Mutating a minibinder against an arginine repressor

An isoleucine on a strand of the target, an arginine repressor from a Deltaproteobacteria bacterium, lay beneath several side chains of a 74-residue minibinder. Every structure and binding change described here came from computational modelling, and none was measured.

Target sequence: MKSRRRNLILKLVRDHQISNQEQLQELLGAQGFDVNQGTLSRDLRGLGVVKRPTADGGARYVRAQPLADHELALANLRALLREVIASQNLLVIKTRVGGAQPVALALDQLLPHGLVGTIAGDDTVLGIVAETTEPQETIEAIWSLVDEGLVNA

Starting binder: SPRRRRSRRMSEAEIERIKRALEAKGYDDLGERFADALRRGDVDEFARLAREMGSEAANIVVTTVAEIVAEQQQ

Modelled complex:
Amino acid sequence: MKSRRRNLILKLVRDHQISNQEQLQELLGAQGFDVNQGTLSRDLRGLGVVKRPTADGGARYVRAQPLADHELALANLRALLREVIASQNLLVIKTRVGGAQPVALALDQLLPHGLVGTIAGDDTVLGIVAETTEPQETIEAIWSLVDEGLVNA
Amino acid sequence: SPRRRRSRRMSEAEIERIKRALEAKGYDDLGERFADALRRGDVDEFARLAREMGSEAANIVVTTVAEIVAEQQQ
């Protein structure tokens, strides 16, 4: 069923670092979906799944955000982010009062390198950095997104 | 891995402080899991717990961690 296949594709790209169609075909095959590359290519296009370059020179399939949502995420980050401090693999991200939820959402949409999760309070977001990433790299990625928002204004 | 790379870990006292803050509001299971994840540096467990947390538990964790980090910064 096309609907079941498409829902599984979205789950797989969300939950795994998938760099090419061959990897995705293998994961689908393990779940009982034998999909040729032509059908898979059409599925990815119809779902808005694109390859995103990663900071390490690789790539990952992600669901593309609408352009307006991307610009809003950058604007929120620029307006509300105040500080980013590392402790272990945790980032303490200070925001304006009431800004934690929009900042956490923006970070989840923009996917700065190494950031694997967030916990939002009221004026503070706790970011979770991948074990393989130095927290300072993620801090720099977050500030690069703030600078991108300024340029695209 | 170079033996000279170091990351600062929270002390056992700091980890217990987070655990106790959660326990005080009835989040004993969550507190234990979060403390264990901190001790091991288990990033995947952190991400899972982040998705499970309700707003009250999230505020406790975020506030307590922010206080600890502020004390480290002076």
């Amino acid at each position: 069923m096309k609907s079941r296949r498409r829902n599984l594709i979205l789950k797989l790209v969300r939950d795994h670092q998938i760099s090419n169609q061959e990897q995705l075909q293998e994961l689908l095959g393990a779940q009982g979906f034998d999909v040729n590359q032509g059908t898979l290519s059409r599925d990815l296009r119809g779902l808005g799944v694109v390859k995103r370059p990663t900071a390490d020179g690789g790539a990952r399939y992600v669901r593309a955000q609408p352009l307006a949502d991307h610009e809003l995420a950058l604007a929120n980050l620029r307006a509300l982010l105040r500080e980013v401090i590392a402790s272990q693999n945790l980032l303490v991200i200070k925001t304006r009062v009431g800004g934690a939820q929009p900042v956490a959402l923006a970070l989840d949409q923009l996917l700065p390198h190494g950031l694997v999760g967030t916990i939002a309070g009221d004026d503070t977001v706790l970011g979770i950095v991948a074990e393989t990433t130095e927290p300072q790299e993620t801090i720099e990625a977050i500030w690069s997104l703030v600078d991108e928002g300024l340029v695209n204004a | 891995s170079p033996r000279r790379r170091r990351s600062r870990r929270m002390s056992e006292a700091e980890i217990e402080r987070i655990k106790r803050a959660l326990e005080a509001k009835g989040y004993d299971d969550l507190g234990e899991r979060f403390a264990d994840a901190l001790r091991r540096g288990d990033v995947d467990e952190f991400a899972r717990l982040a998705r499970e947390m309700g707003s009250e538990a999230a505020n406790i964790v975020v506030t307590t961690v922010a206080e600890i980090v502020a004390e480290q910064q002076q």

That isoleucine, I119, shared a hydrophobic surface with target L90, V92, L126 and I128. Each variant was made from the working design, meaning the best binder so far, and its mutations were dropped unless noted as kept.

F34L and A50E changed a helix 2 phenylalanine that grazed target I119 and L126, and a helix 3 alanine resting on I119. In silico, the pair sharply lowered affinity. No reliable pose emerged. A charge against I119 may have been costly, but neither mutation was isolated.

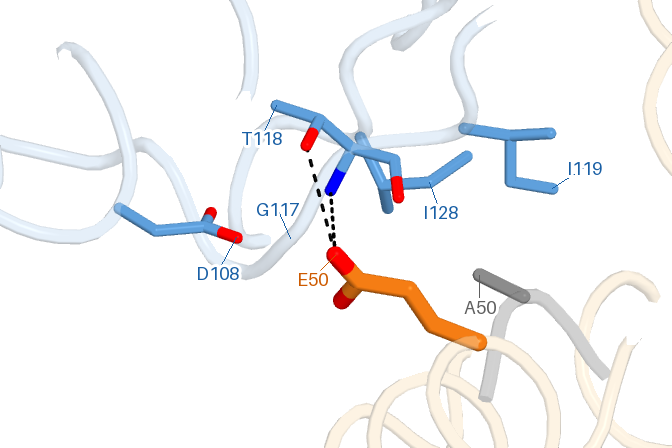
A50E near target D108, I119 and I128, with the old side chain gray, the new one orange and target residues blue. Each close-up shows one of several predicted models, with close polar atoms joined by dashes; the description keeps to bonds found in a majority of the models.

A50D replaced the same alanine over target I119, this time alone. The prediction was weaker affinity. Aspartate still touched I119, probably paying to shed water beside a nonpolar side chain.

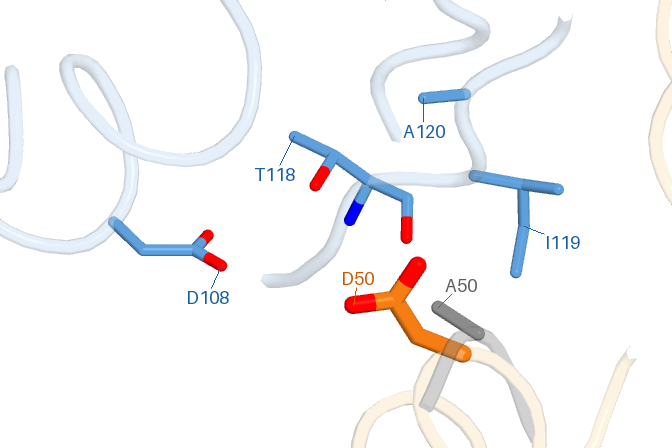
A50D near target D108 and I119, with the old binder laid onto the new pose.

R5Y and Q72H changed a strand arginine with no steady contact and a helix 4 glutamine that brushed target S87. The computed effect was unfavorable. Tyrosine reached target Q136, I139, E140 and W143, and binder R6 gained a backbone hydrogen bond with target A86, so the contacts did not explain the decline.

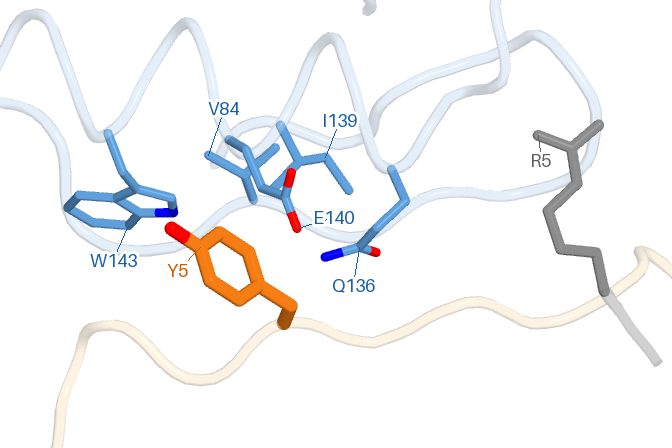
R5Y near target Q136, I139 and W143, with the old binder laid onto the new pose.

R9M, F34W, F46W and A58I came together. Loop residue R9 had touched target Q88, and F46 in helix 3 had covered target L90 and I128, while binder F34 and A58 skimmed target I119. The predicted verdict was severe impairment. No pose was dependable, and three enlarged side chains may have overcrowded the interface.

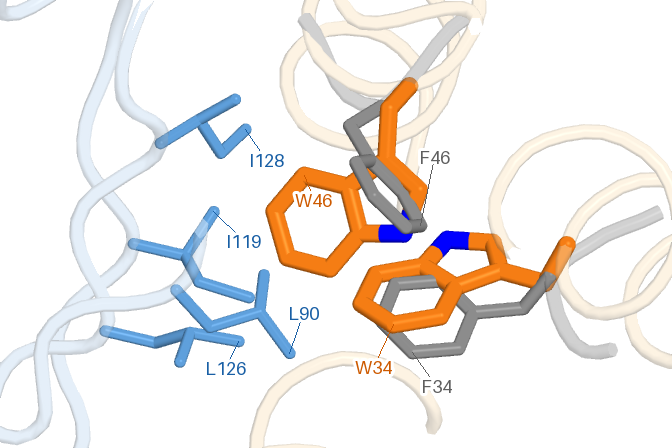
F46W and F34W beside target L90, I119, L126 and I128.

R8Q, V43A, F46Y and M53A altered residues touching, respectively, target Q88 (faintly), N89 and I128 through E131, L90 and I128, and I119. This variant reduced modelled binding. Tyrosine kept the phenylalanine's partners, but A43 retained only target A130 and A53 lost steady contact. Lost packing was a plausible cause.

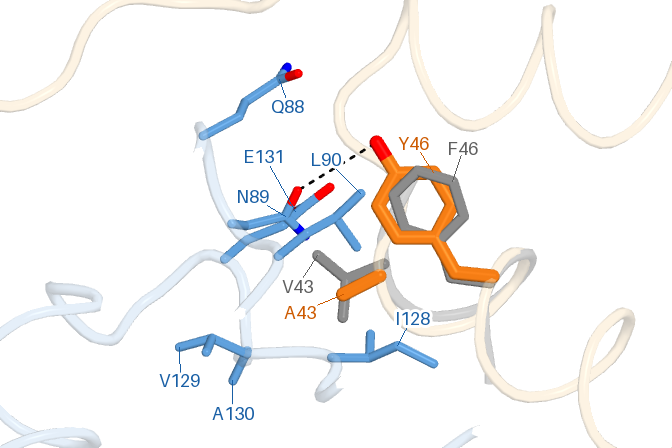
V43A and F46Y beside target L90, I128 and A130.

A58L and V62S changed helix 4, where A58 skimmed target I119 and A120, and V62 sat against target I119, G121 and T124. Next to the working design, this variant was predicted to bind far worse. It found no convincing pose, perhaps through crowding at 58, lost hydrophobic surface at 62, or both.

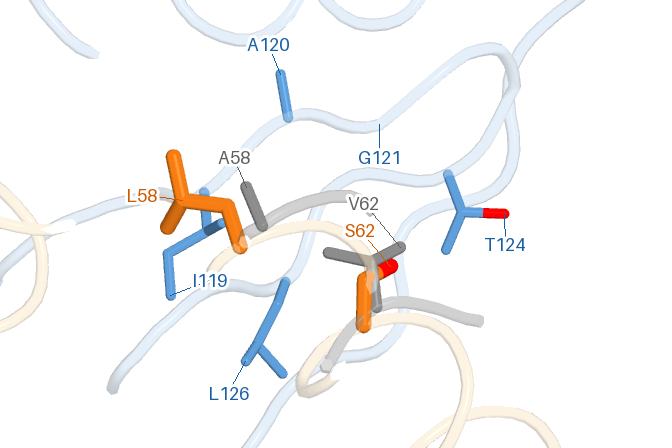
V62S and A58L beside target I119, A120, G121 and T124.

L38S and D42E replaced a helix 2 leucine against target L90 and a loop aspartate near the like charge of target E131. In silico, affinity fell steeply. The pose was unresolved. Serine presumably gave up hydrophobic contact, while glutamate preserved the repelling charge.

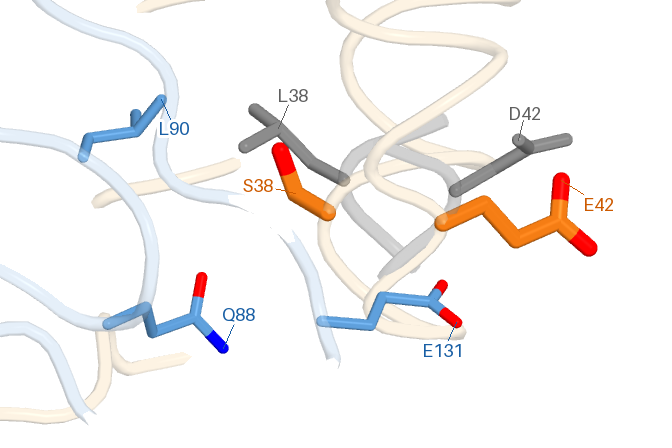
L38S and D42E beside target L90 and E131.

A58T alone changed the alanine lightly touching target I119 and A120. Predicted affinity weakened greatly. No trustworthy pose remained, suggesting that this position had little room, or that a beta-branched residue strained the helix.

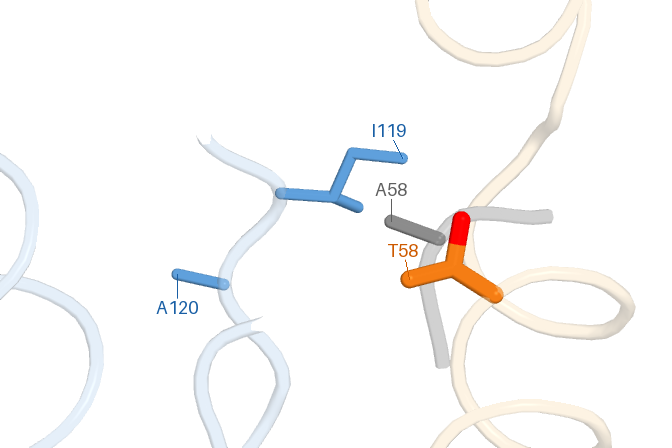
A58T beside target I119 and A120.

A50W put a large aromatic in place of the alanine on target I119. The computed effect was strongly unfavorable. The binder could not be placed with confidence. Tryptophan is uncharged, so size probably mattered here too.

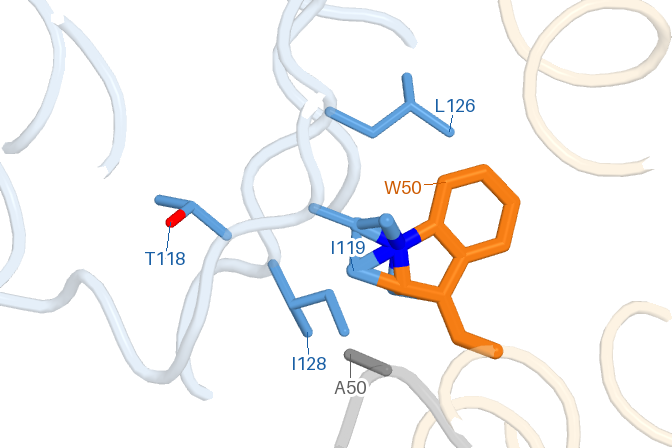
A50W beside target I119, L126 and I128.

F46L replaced the helix 3 ring lying on target L90 and I128. The predicted verdict was a large improvement, and the mutation was kept. Leucine touched only I128, but binder F34 now settled on target I119, and binder P2 and S7 formed backbone hydrogen bonds with target V84 and A86. The smaller hydrophobe may have let the binder seat more closely and pair with the target strand.

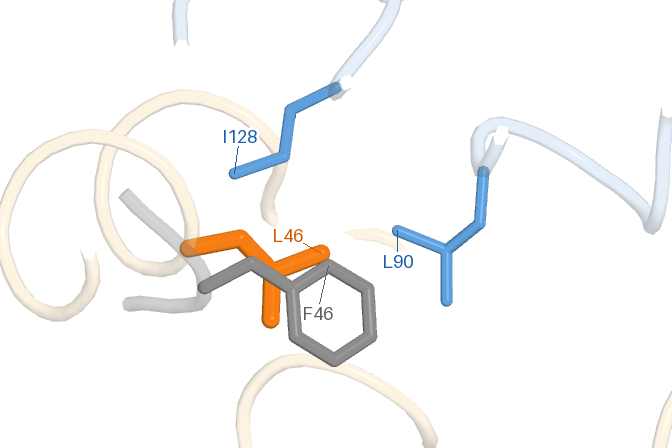
F46L beside target L90 and I128.

R5I, R9Y, F34L and A50R were made on the new working design. There R5 formed a salt bridge with target E83 and contacted I85 and A86, R9 touched target Q88, and F34 and A50 met target I119. The variant greatly reduced modelled binding. The pose shifted, with R50 pairing with target D108 and Y9 reaching target N89, L90 and V129. Binder I5 and L34 lost steady contact, and the new interactions apparently could not compensate.

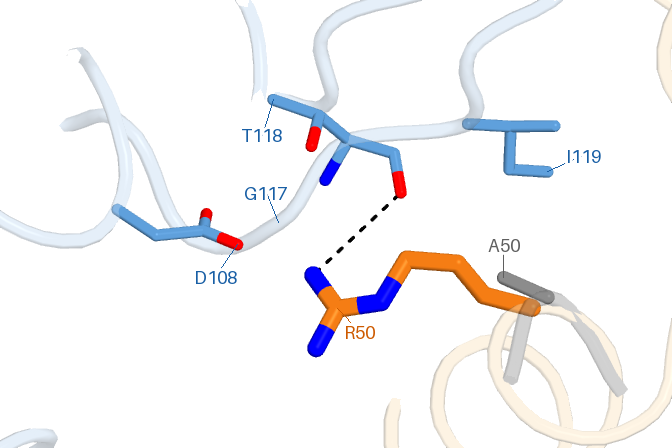
A50R near target D108, T118 and I119, with the old binder laid onto the new pose.

R9I and A47T changed the arginine on target Q88 and a helix 3 alanine on target V116. The variant was expected to bind worse than the working design. Both contacts became marginal, and binder P2 and R3 lost their packing against target E83 and W143. These losses seemingly outweighed gains elsewhere.

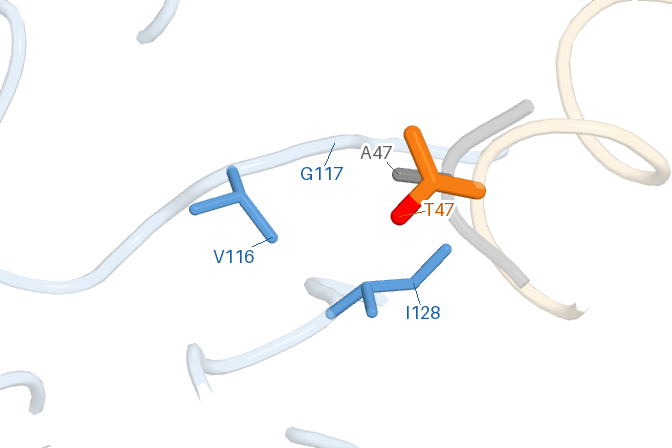
A47T beside target V116 and I128.

R3L, R4Q, V62A and V65I spanned both ends of the binder. R3 had lain on target W143 and paired with D147, R4 had paired with target E140, V62 had covered target I119, G121 and T124, and V65 had met target L126. In silico, affinity dropped sharply. L3 and Q4 disengaged, A62 kept only target T124, and I65 held its partner. Lost salt bridges and thinner packing could both have contributed.

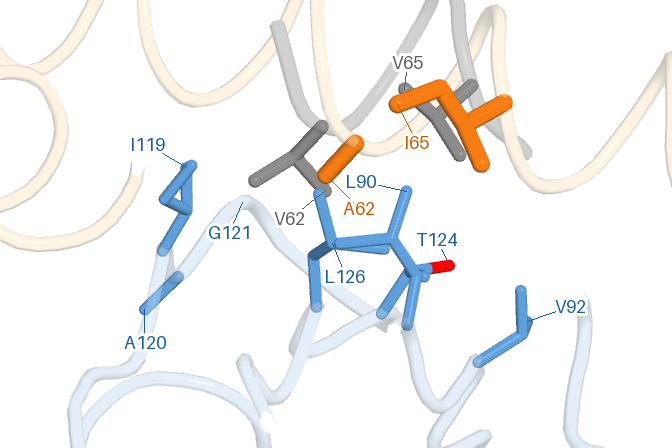
V62A and V65I beside target I119, T124 and L126.

R3W and V62Y put aromatics in place of the arginine at target W143 and D147 and the valine at target I119, G121 and T124. Predicted affinity was much weaker. No credible pose appeared. Tyrosine may have been too bulky so near the target backbone, though the mutation at 3 also removed a charge.

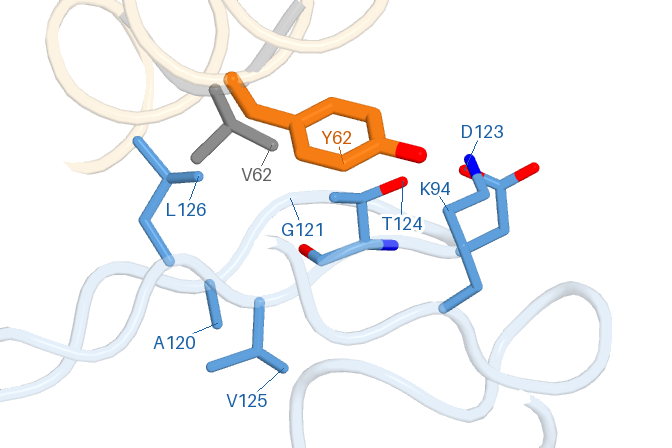
V62Y near target G121, T124 and L126, with the variant laid onto the earlier design's pose.

M10K, L46V, A47G and V65P changed residues contacting target Q88, I128, V116 and L126, respectively. The computed effect was heavily unfavorable. The model settled on no pose, possibly because glycine and proline destabilized helices 3 and 4.

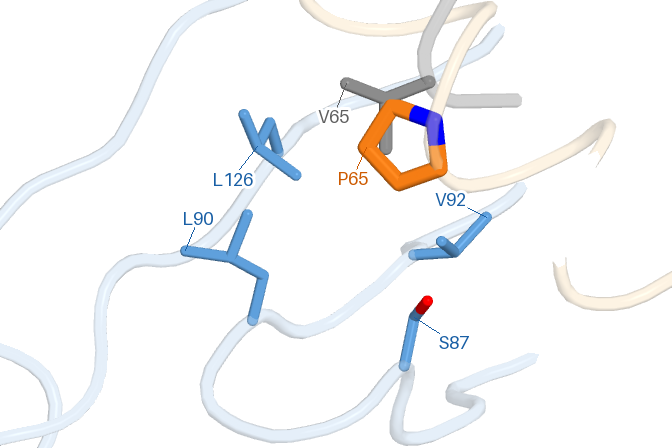
V65P beside target L90, V92 and L126.

R4Y and V61T replaced the arginine paired with target E140 and a helix 4 valine grazing target I119 and L126. The predicted verdict was improvement, and both were kept. Y4 lay against target Q136 and I139, while T61 only brushed target L126. Binder Q73 gained contact with target I85, and P2 lost its hold. Aromatic packing may have been worth more than the salt bridge, but the mutations were not separated.

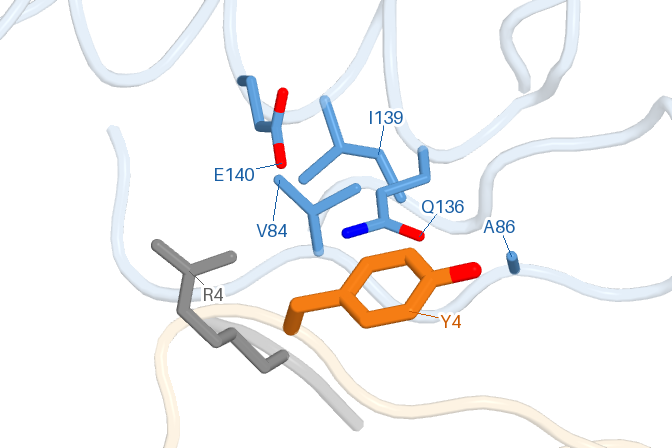
R4Y beside target Q136, I139 and E140.

R3D reversed the charge of the arginine on target W143 and D147. This reduced modelled binding. Aspartate made a backbone hydrogen bond with target V84 but lost both former partners, probably being too short to cover the tryptophan and repelled by D147.

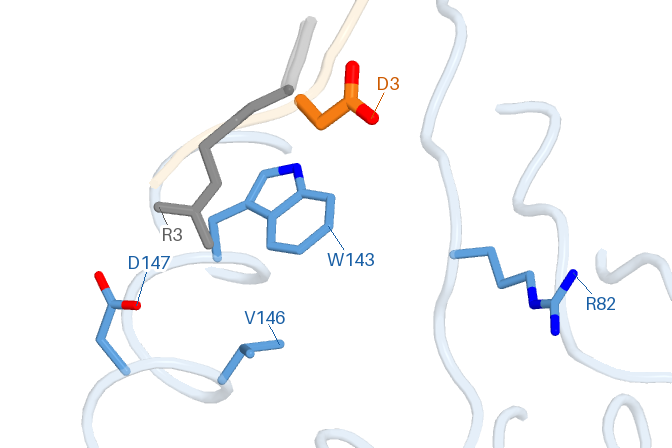
R3D beside target W143 and D147.

R6V, M10L, V43A and N59Q came together. V43 had touched target N89, A130 and E131, while the others made glancing contacts: R6 with target I85 and A86, M10 with target S87, and N59 with target G121 and D122. Next to the working design, the variant was predicted to bind better, and all four were kept. Q59 rested on target G121 and hydrogen-bonded to the D122 backbone, V6 and L10 stayed peripheral, and A43 touched only target A130. Binder R5 and R8 gained backbone hydrogen bonds with target V84 and S87. Glutamine's reach and fuller strand pairing may have helped, though no single mutation could be credited.

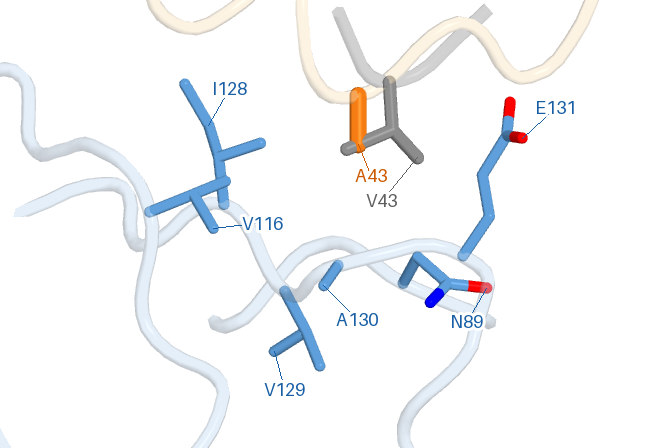
V43A beside target N89, A130 and E131.

This was the best design overall, carrying R4Y, R6V, M10L, V43A, F46L, N59Q and V61T, and it was predicted to bind far better than the start.

Final binder: SPRYRVSRRLSEAEIERIKRALEAKGYDDLGERFADALRRGDADELARLAREMGSEAAQITVTTVAEIVAEQQQ

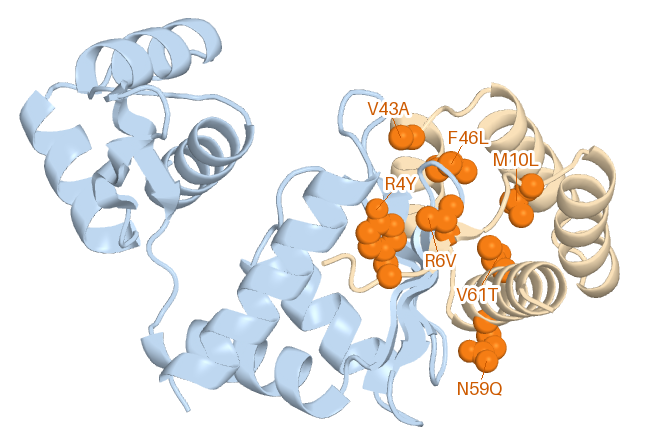
The final complex, with the target pale blue, the binder pale orange and side chains differing from the start as orange spheres.

The predictions favored a closely fitted hydrophobic face: binder F34, A50, M53 and V62 around target I119, L38 on target L90, A47 on target V116, and V65 and V69 over target L126, I85 and V92. Leucine at binder position 46, against target I128, was the only gain traced to a single mutation. At the edges, they favored backbone pairing with target V84 and A86, and arginines at binder positions 3 and 5 facing target D147 and E83. Tyrosine at 4 and glutamine at 59 were supported only in combination with other mutations. The predictions argued against enlarging binder A50 or A58 and against acids at 3 or 50, and, less directly, against resizing V62 or putting helix breakers in the binding face.